The target was the Tat pathway signal sequence domain protein from Chromatiaceae, possibly a single domain of it.

Target sequence: MLAMGAGLAPMVSSADGQLGIELNKLEQRGGSCIAYLVFDNATGLAFDALQLELILFDTDGLILRRLTLDAAPIRRDKLSVKLFEVTAMPCGSLGRILVNDLVRCTVAEAPRERCLDKITPSSRMAVELIK

Starting binder sequence: MKYELLSAKVVKESDGQLFLLIRLEDENGNEIIFSDPDLEEPLDTQEEAREKAFEVLAKKGVTDVKIR

All structures and effects on binding described here were computational predictions, and none was measured.

The first mutant, S7K/V11A, altered the binder's first strand, where S7 had grazed target E85 and V11 had rested against target R29 and L83. All told, it was predicted to bind much more weakly, and the starting sequence remained the working design. K7 still only grazed E85, while A11 lost L83 and scarcely reached R29. A methyl group was probably too small for this site, although the lysine may have shared the blame.

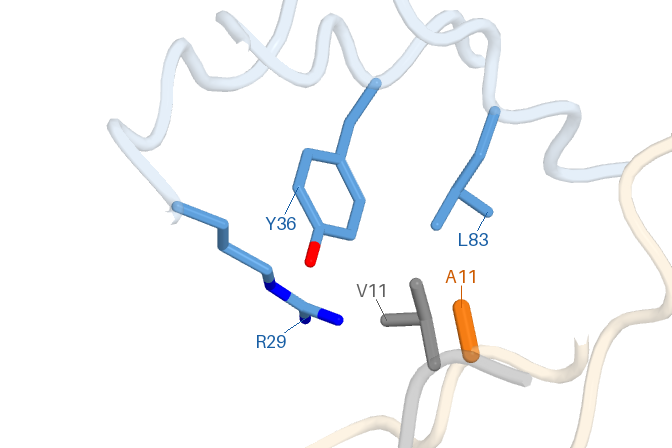
V11A near target R29, Y36 and L83, with the old side chain in gray, the new one in orange and target residues in blue. Dashes in these pictures mark polar contacts in a single prediction; the text counts only contacts that most of the models share.

V11I/I32L changed the same valine along with I32, which lay against target T68 from the binder's third strand. With these replacements, the binder appeared in the model to bind more tightly, and the mutant became the working design. Both new residues kept their predecessors' partners. Isoleucine's extra carbon may have filled the space by R29 and L83 better, but its effect could not be separated from that of L32.

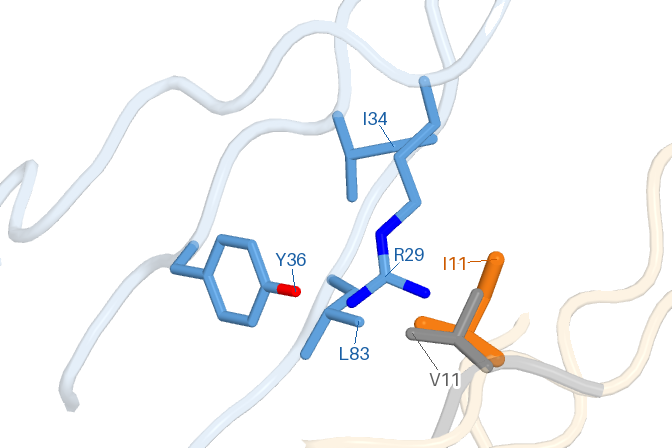
V11I beside target R29, I34, Y36 and L83.

In K12W/F34Y, the binder's K12 had made a backbone hydrogen bond to target R29, and its F34 had leaned on target D70. The pair worsened computed binding and was set aside. Both interactions survived, while binder L32 gained contact with D70 and binder S35 lost target K82. These small changes did not clearly explain the decline.

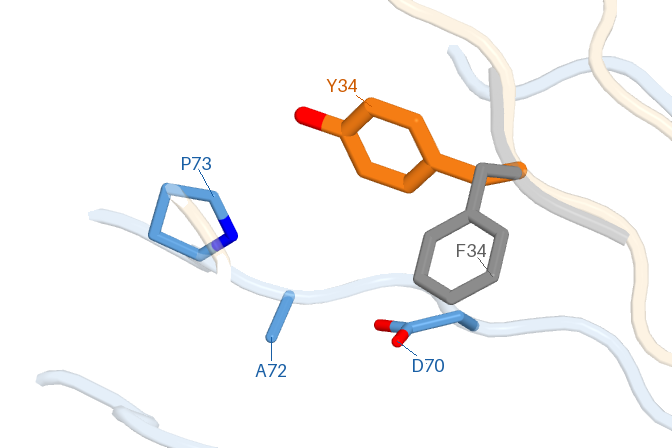
F34Y beside target D70, A72 and P73.

F19W/L32F enlarged the binder's F19, a second-strand residue touching target V81 and L83, and L32, the neighbor of target T68. Carrying both, the binder was impaired in predicted binding relative to the working design, which stood. The larger rings kept those partners, and F32 also reached target Q51. However, binder I11 lost L83, E13 lost its salt bridge to target K25, and S35 lost target K82, suggesting that the bulk disturbed the surrounding fit.

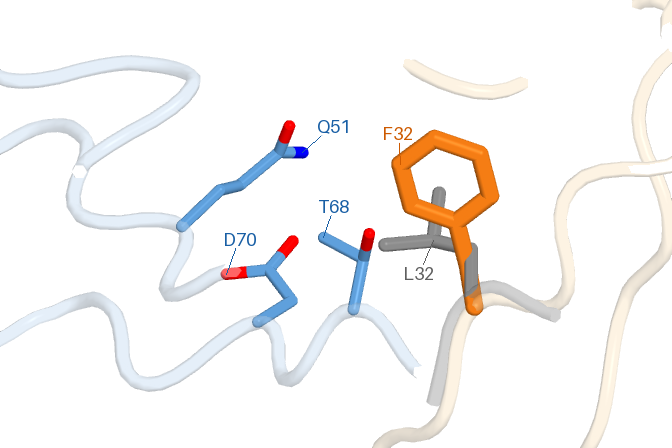
L32F beside target Q51, T68 and D70.

I11V/K60R restored the binder's original valine and replaced K60, a helix residue that lay against target D70, formed a salt bridge with it and donated a hydrogen bond to the backbone of target A72. Overall, this mutant was expected to bind more weakly and was dropped. R60 retained the polar interactions but not the close packing. V11 kept target R29 and L83, though binder E13 lost its bridge to R29. Either replacement could have loosened the fit.

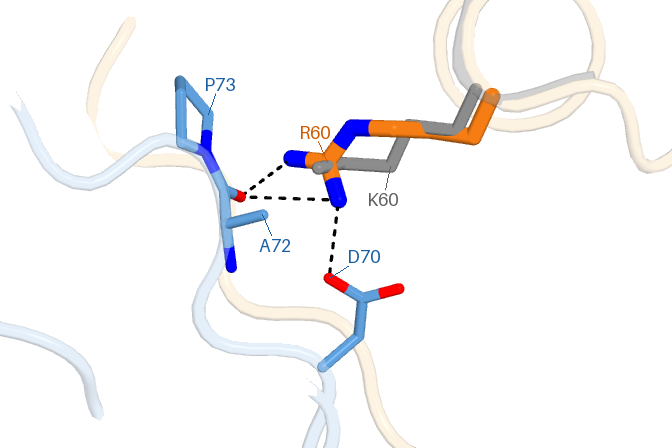
K60R beside target D70, A72 and P73.

S7M/L21M placed methionines at the binder's S7, on the fringe of target E85, and L21, which met target L83 from the second strand. The modelled binder held the target far less tightly, so neither was kept. M21 spread across target L83, F84 and E85, M7 remained marginal, and binder K9 lost its packing against E85. The longer chains may have crowded that glutamate; touching more residues was evidently no guarantee of improvement.

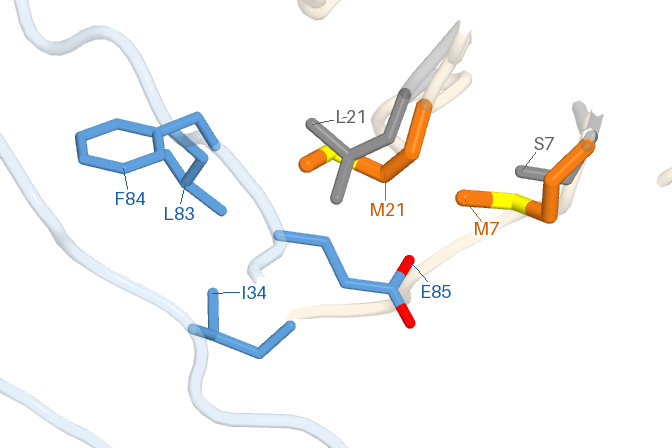
L21M and S7M with target I34, L83, F84 and E85.

Next came I11L/F34Y, at the binder residues that contacted target R29 and L83, and target D70, respectively. This combination lowered predicted affinity and was rejected. L11 additionally reached target I34, and Y34 stayed on D70. Binder S35 lost target K82, as in the earlier Y34 mutant, so the tyrosine was a plausible culprit, though leucine's different branching could also have mattered.

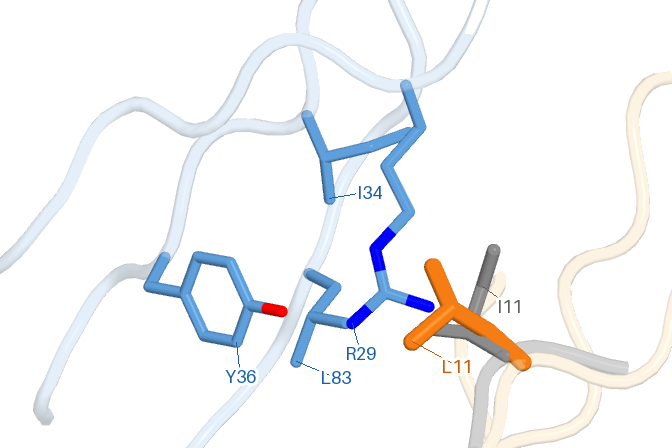
I11L beside target R29, I34, Y36 and L83.

P37S/A58R involved the binder's periphery: P37, in a loop, only brushed target V81 and K82, and A58, in the helix, had no stable partner. Compared with the working design, the mutant was improved in computed binding and took its place. Neither new side chain touched the target consistently, so the contacts offered no explanation. Removing proline may have given the loop useful freedom.

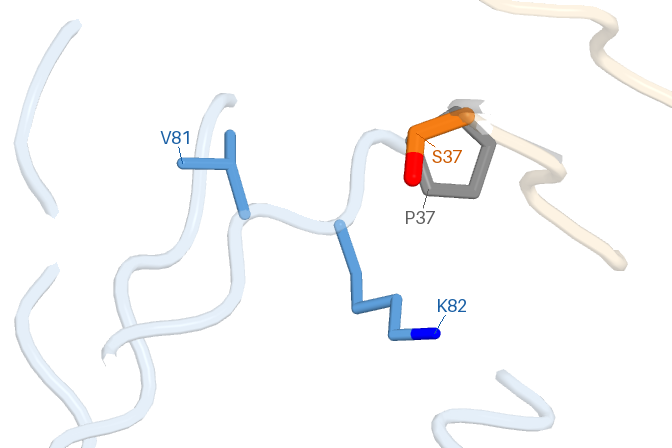
P37S near target V81 and K82.

E40P/K60A replaced a binder loop glutamate with no lasting target contact and the lysine that engaged target D70 and A72. Taken together, the replacements were predicted to weaken binding greatly and were discarded. P40 stayed clear of the target, while A60 lost both the salt bridge and the hydrogen bond, merely skimming target R104. Loss of the charged amine was the likeliest cause, although proline might also have strained the loop.

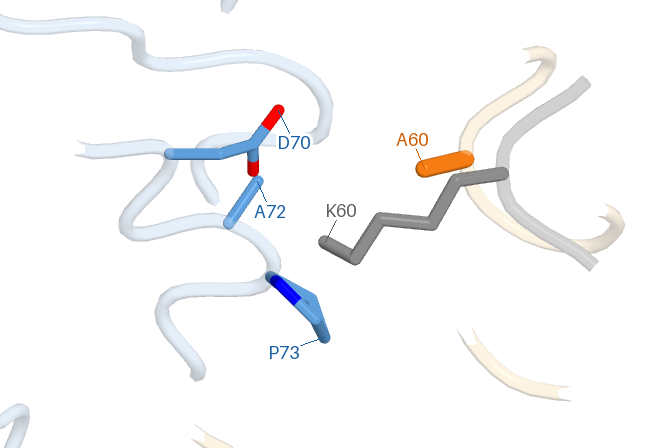
K60A near target D70, A72 and P73.

I11V/L32F combined replacements at the binder's contacts with target R29 and L83 (I11) and target T68 (L32). With this pair, modelled binding was looser, and the working design was unchanged. F32 still met T68, but V11 kept only R29, and binder S35 came away from target K82 and lost its packing on L83. Thinner coverage of L83 was a reasonable explanation.

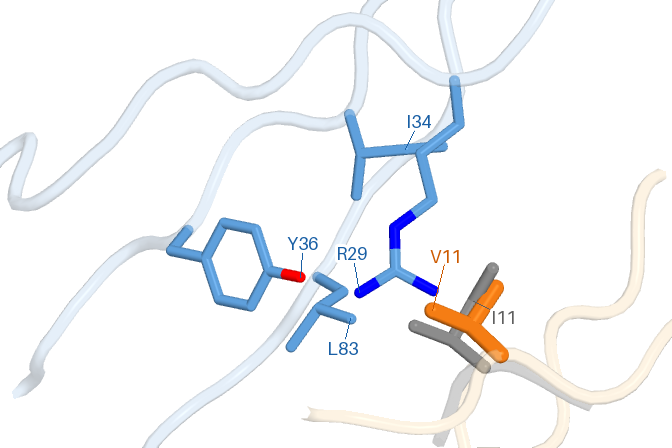
I11V beside target R29, I34, Y36 and L83.

E13D/L21I shortened the binder's E13, which formed salt bridges with target K25 and R29, lay against and hydrogen-bonded to target Y36, and sat near the like-charged target E27. Its companion, L21, touched target L83 and E85. The pair improved predicted binding and was carried forward. D13 kept only the packing against Y36, while I21 added target I34. Better nonpolar packing or relief from E27 may have outweighed the lost bridges, since salt bridges exposed to water often contribute little.

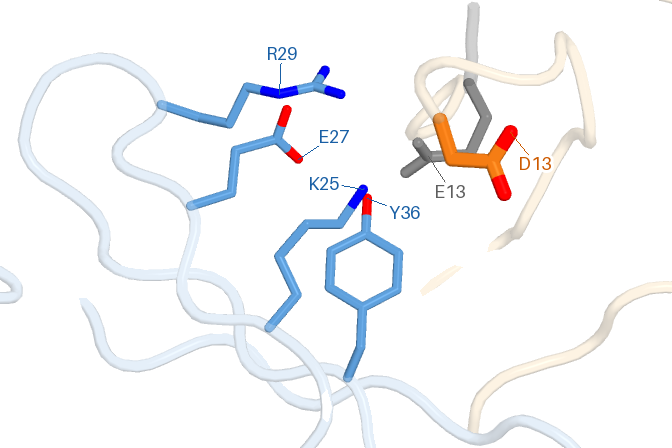
E13D beside target K25, E27, R29 and Y36.

F19V/S35G trimmed the binder's F19, against target V81 and L83, and S35, which touched L83 and hydrogen-bonded to its backbone. Relative to the working design, the mutant was impaired in computed binding and went no further. G35 made a backbone hydrogen bond with L83; binder S14 gained bonds to target K25 and Y36, and binder D36 a salt bridge to target K82. Yet V19 lost V81, binder I21 lost target I34 and L83, and binder R23 lost target E85. The new polar contacts apparently could not repay the lost packing.

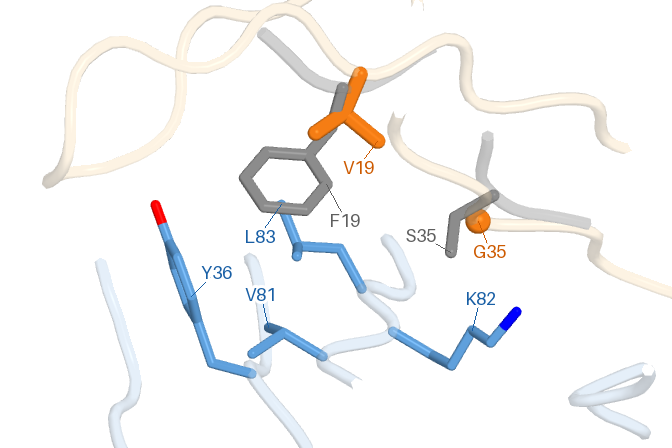
S35G and F19V with target Y36, V81, K82 and L83.

I11E/S35A altered two binder residues that both lay against target L83, with S35 also bonded to its backbone. All told, this mutant was predicted to bind far more weakly and was abandoned. The model could not place the binder reliably, so its new contacts were unknown. A carboxylate on a hydrophobic patch would be costly, making E11 the chief suspect, though only by inference.

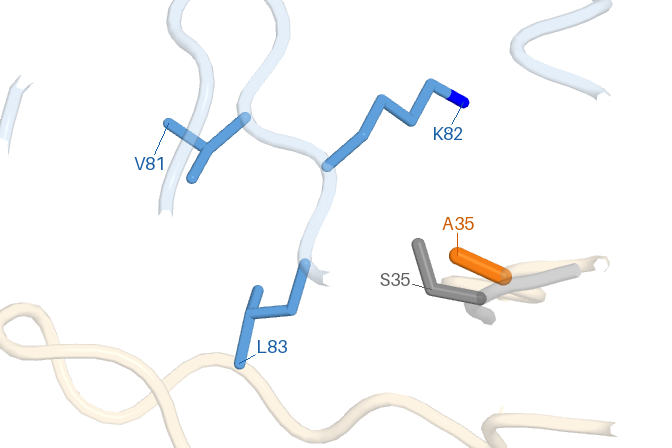
S35A with target V81, K82 and L83.

D13E/F34H exchanged the binder's D13, resting on target Y36, and F34, resting on target D70. With these replacements, the binder appeared in the model to bind less tightly, and they were not adopted. E13 recovered its bridges to target K25 and R29 and its hydrogen bond to Y36, but again approached target E27. H34 stayed on D70. The restored bridges evidently did not offset whatever the nearby like charge or the smaller, more polar ring cost.

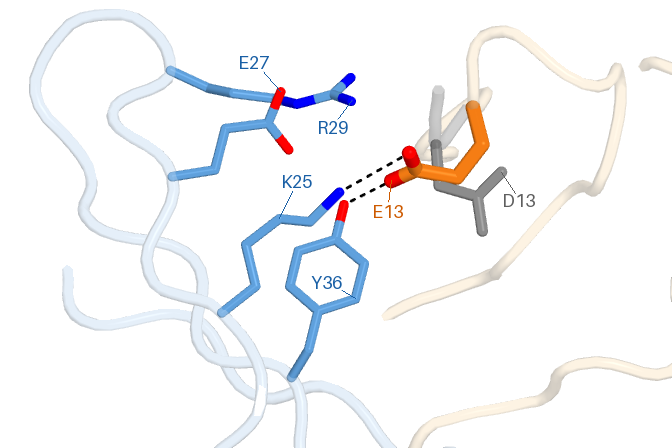
D13E beside target K25, E27, R29 and Y36.

In I11M/N30Q, the binder's I11 had contacted target L83, whereas N30 had no regular partner. The pair worsened expected binding and was left behind. M11 extended to target I34 and E85 while keeping L83, and Q30 just reached target R66. Meanwhile binder I21 lost I34 and E85, and binder R23 lost E85. Methionine seemed to take over its neighbors' contacts rather than add to them.

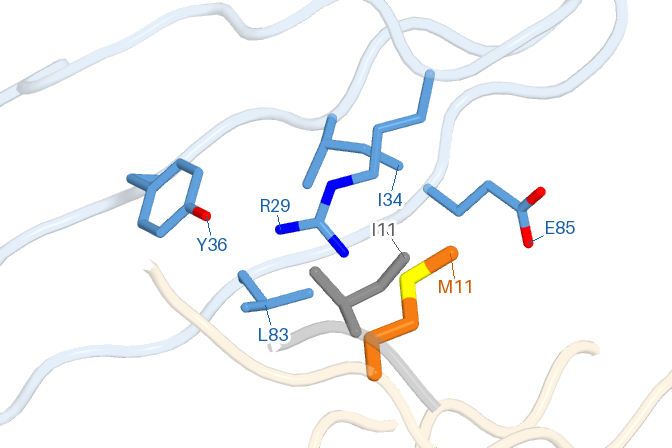
I11M beside target R29, I34, Y36, L83 and E85.

I33Q/S35V changed the binder's third strand. I33 had paired through its backbone with target T68 and D70 and nestled among target L67, L69 and F84; S35 had touched and hydrogen-bonded to target L83. Carrying both replacements, the binder was improved in predicted binding and became the working design. Q33 preserved the strand pairing and F84 contact and added a hydrogen bond to the backbone of target E85, while V35 moved onto target K82. Elsewhere, binder I21 gained F84, E31 gained L67, and S37 bonded to the backbone of target V81. Glutamine's reach and valine's preference for strands may both have helped.

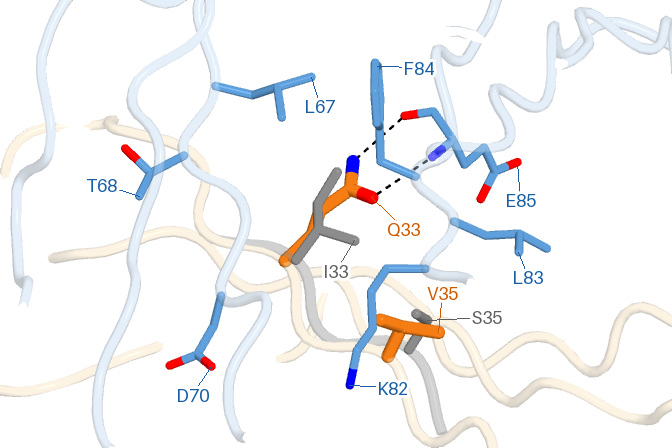
I33Q and S35V with target L67, T68, D70, K82, L83, F84 and E85.

S7E/R23S replaced the binder's S7, at the edge of target E85, and R23, which lay along target E85 and T87. The mutant was computed to bind much more weakly and was not retained. The binder shifted position, leaving E7 near the like-charged target D70 and S23 without a stable partner. Binder K9 lost its packing against E85, and I21 lost target I34 and F84. Adding a negative charge while removing a positive one probably suited this acidic region poorly.

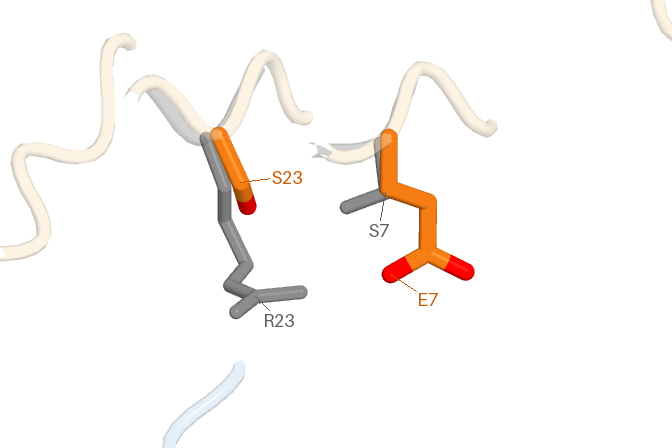
R23S and S7E, with the old binder laid onto the new pose and no target residue close enough to be drawn.

K12P/Q33T affected the binder's K12, whose backbone bonded to target R29, and Q33, which paired with target T68 and D70 and reached target F84 and E85. With this pair, modelled binding was far looser, and the working design stood. The backbone bonds to R29, T68 and D70 persisted, but T33 touched target L69 instead of F84 and E85, and binder I21 lost target I34 and E85. Threonine was probably too short for glutamine's role, and proline may have distorted the first strand.

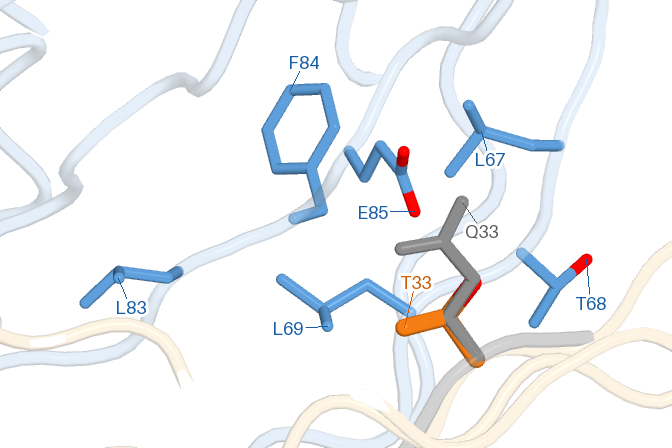
Q33T beside target L67, T68, L69, L83, F84 and E85.

F34L/K60M changed two binder partners of target D70: the ring that rested on it and the lysine that bridged to it and bonded to target A72. These replacements reduced predicted affinity and were declined. L34 and M60 only grazed D70; binder Q33 gained packing against target E85, while I21 lost target F84. Methionine offered lysine's approximate shape without its charge, and the lost polar interactions likely mattered, as may the lost ring.

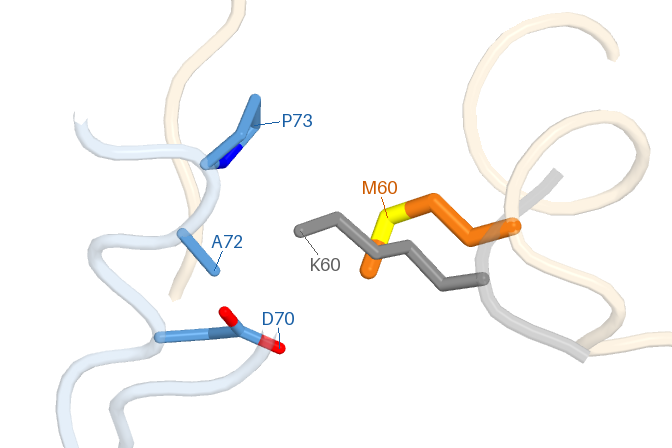
K60M near target D70, A72 and P73.

The best design was therefore the one reached with I33Q/S35V, carrying V11I/E13D/L21I/I32L/I33Q/S35V/P37S/A58R in all. It was predicted to bind far better than the starting design, with a confidently modelled interface.

Final binder sequence: MKYELLSAKVIKDSDGQLFLIIRLEDENGNELQFVDSDLEEPLDTQEEAREKAFEVLRKKGVTDVKIR

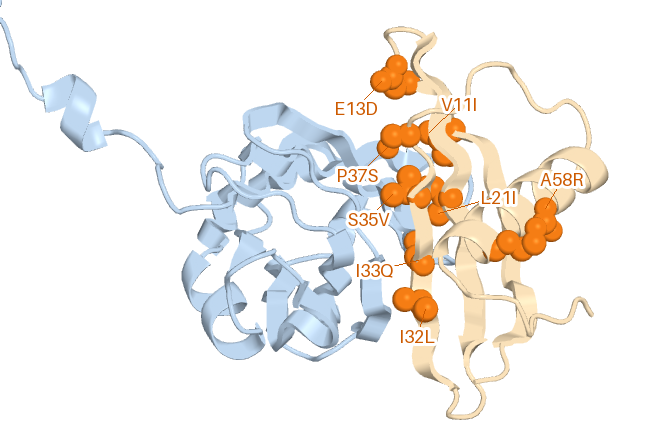
The whole final complex, with the target in pale blue, the binder in pale orange and side chains that differ from the start as orange spheres.

Because replacements came in pairs, preferences at single positions remained inferences. The predictions favored a binder whose third strand paired with target T68 and D70 through the backbones of E31 and Q33, with glutamine at 33 also reaching target F84 and E85, leucine at 32 against target T68 and valine at 35 against target K82. The hydrophobic patch around target I34, V81 and L83 was best covered by isoleucines at binder positions 11 and 21 and phenylalanine at 19. Target D70 favored binder F34 and K60, the lysine also bonding to the backbone of target A72, while target E85 was served by binder K9 and R23. At binder position 13, a short aspartate against target Y36 sufficed without salt bridges.

The predictions disfavored mutants with larger side chains at binder position 7, larger rings at 19 or 32, a small or charged residue at 11, methionine at 11 or 21, or any tested substitute for K12, R23, F34 or K60. Throughout, they favored side chains that fitted alongside their neighbors over those that simply reached more of the target.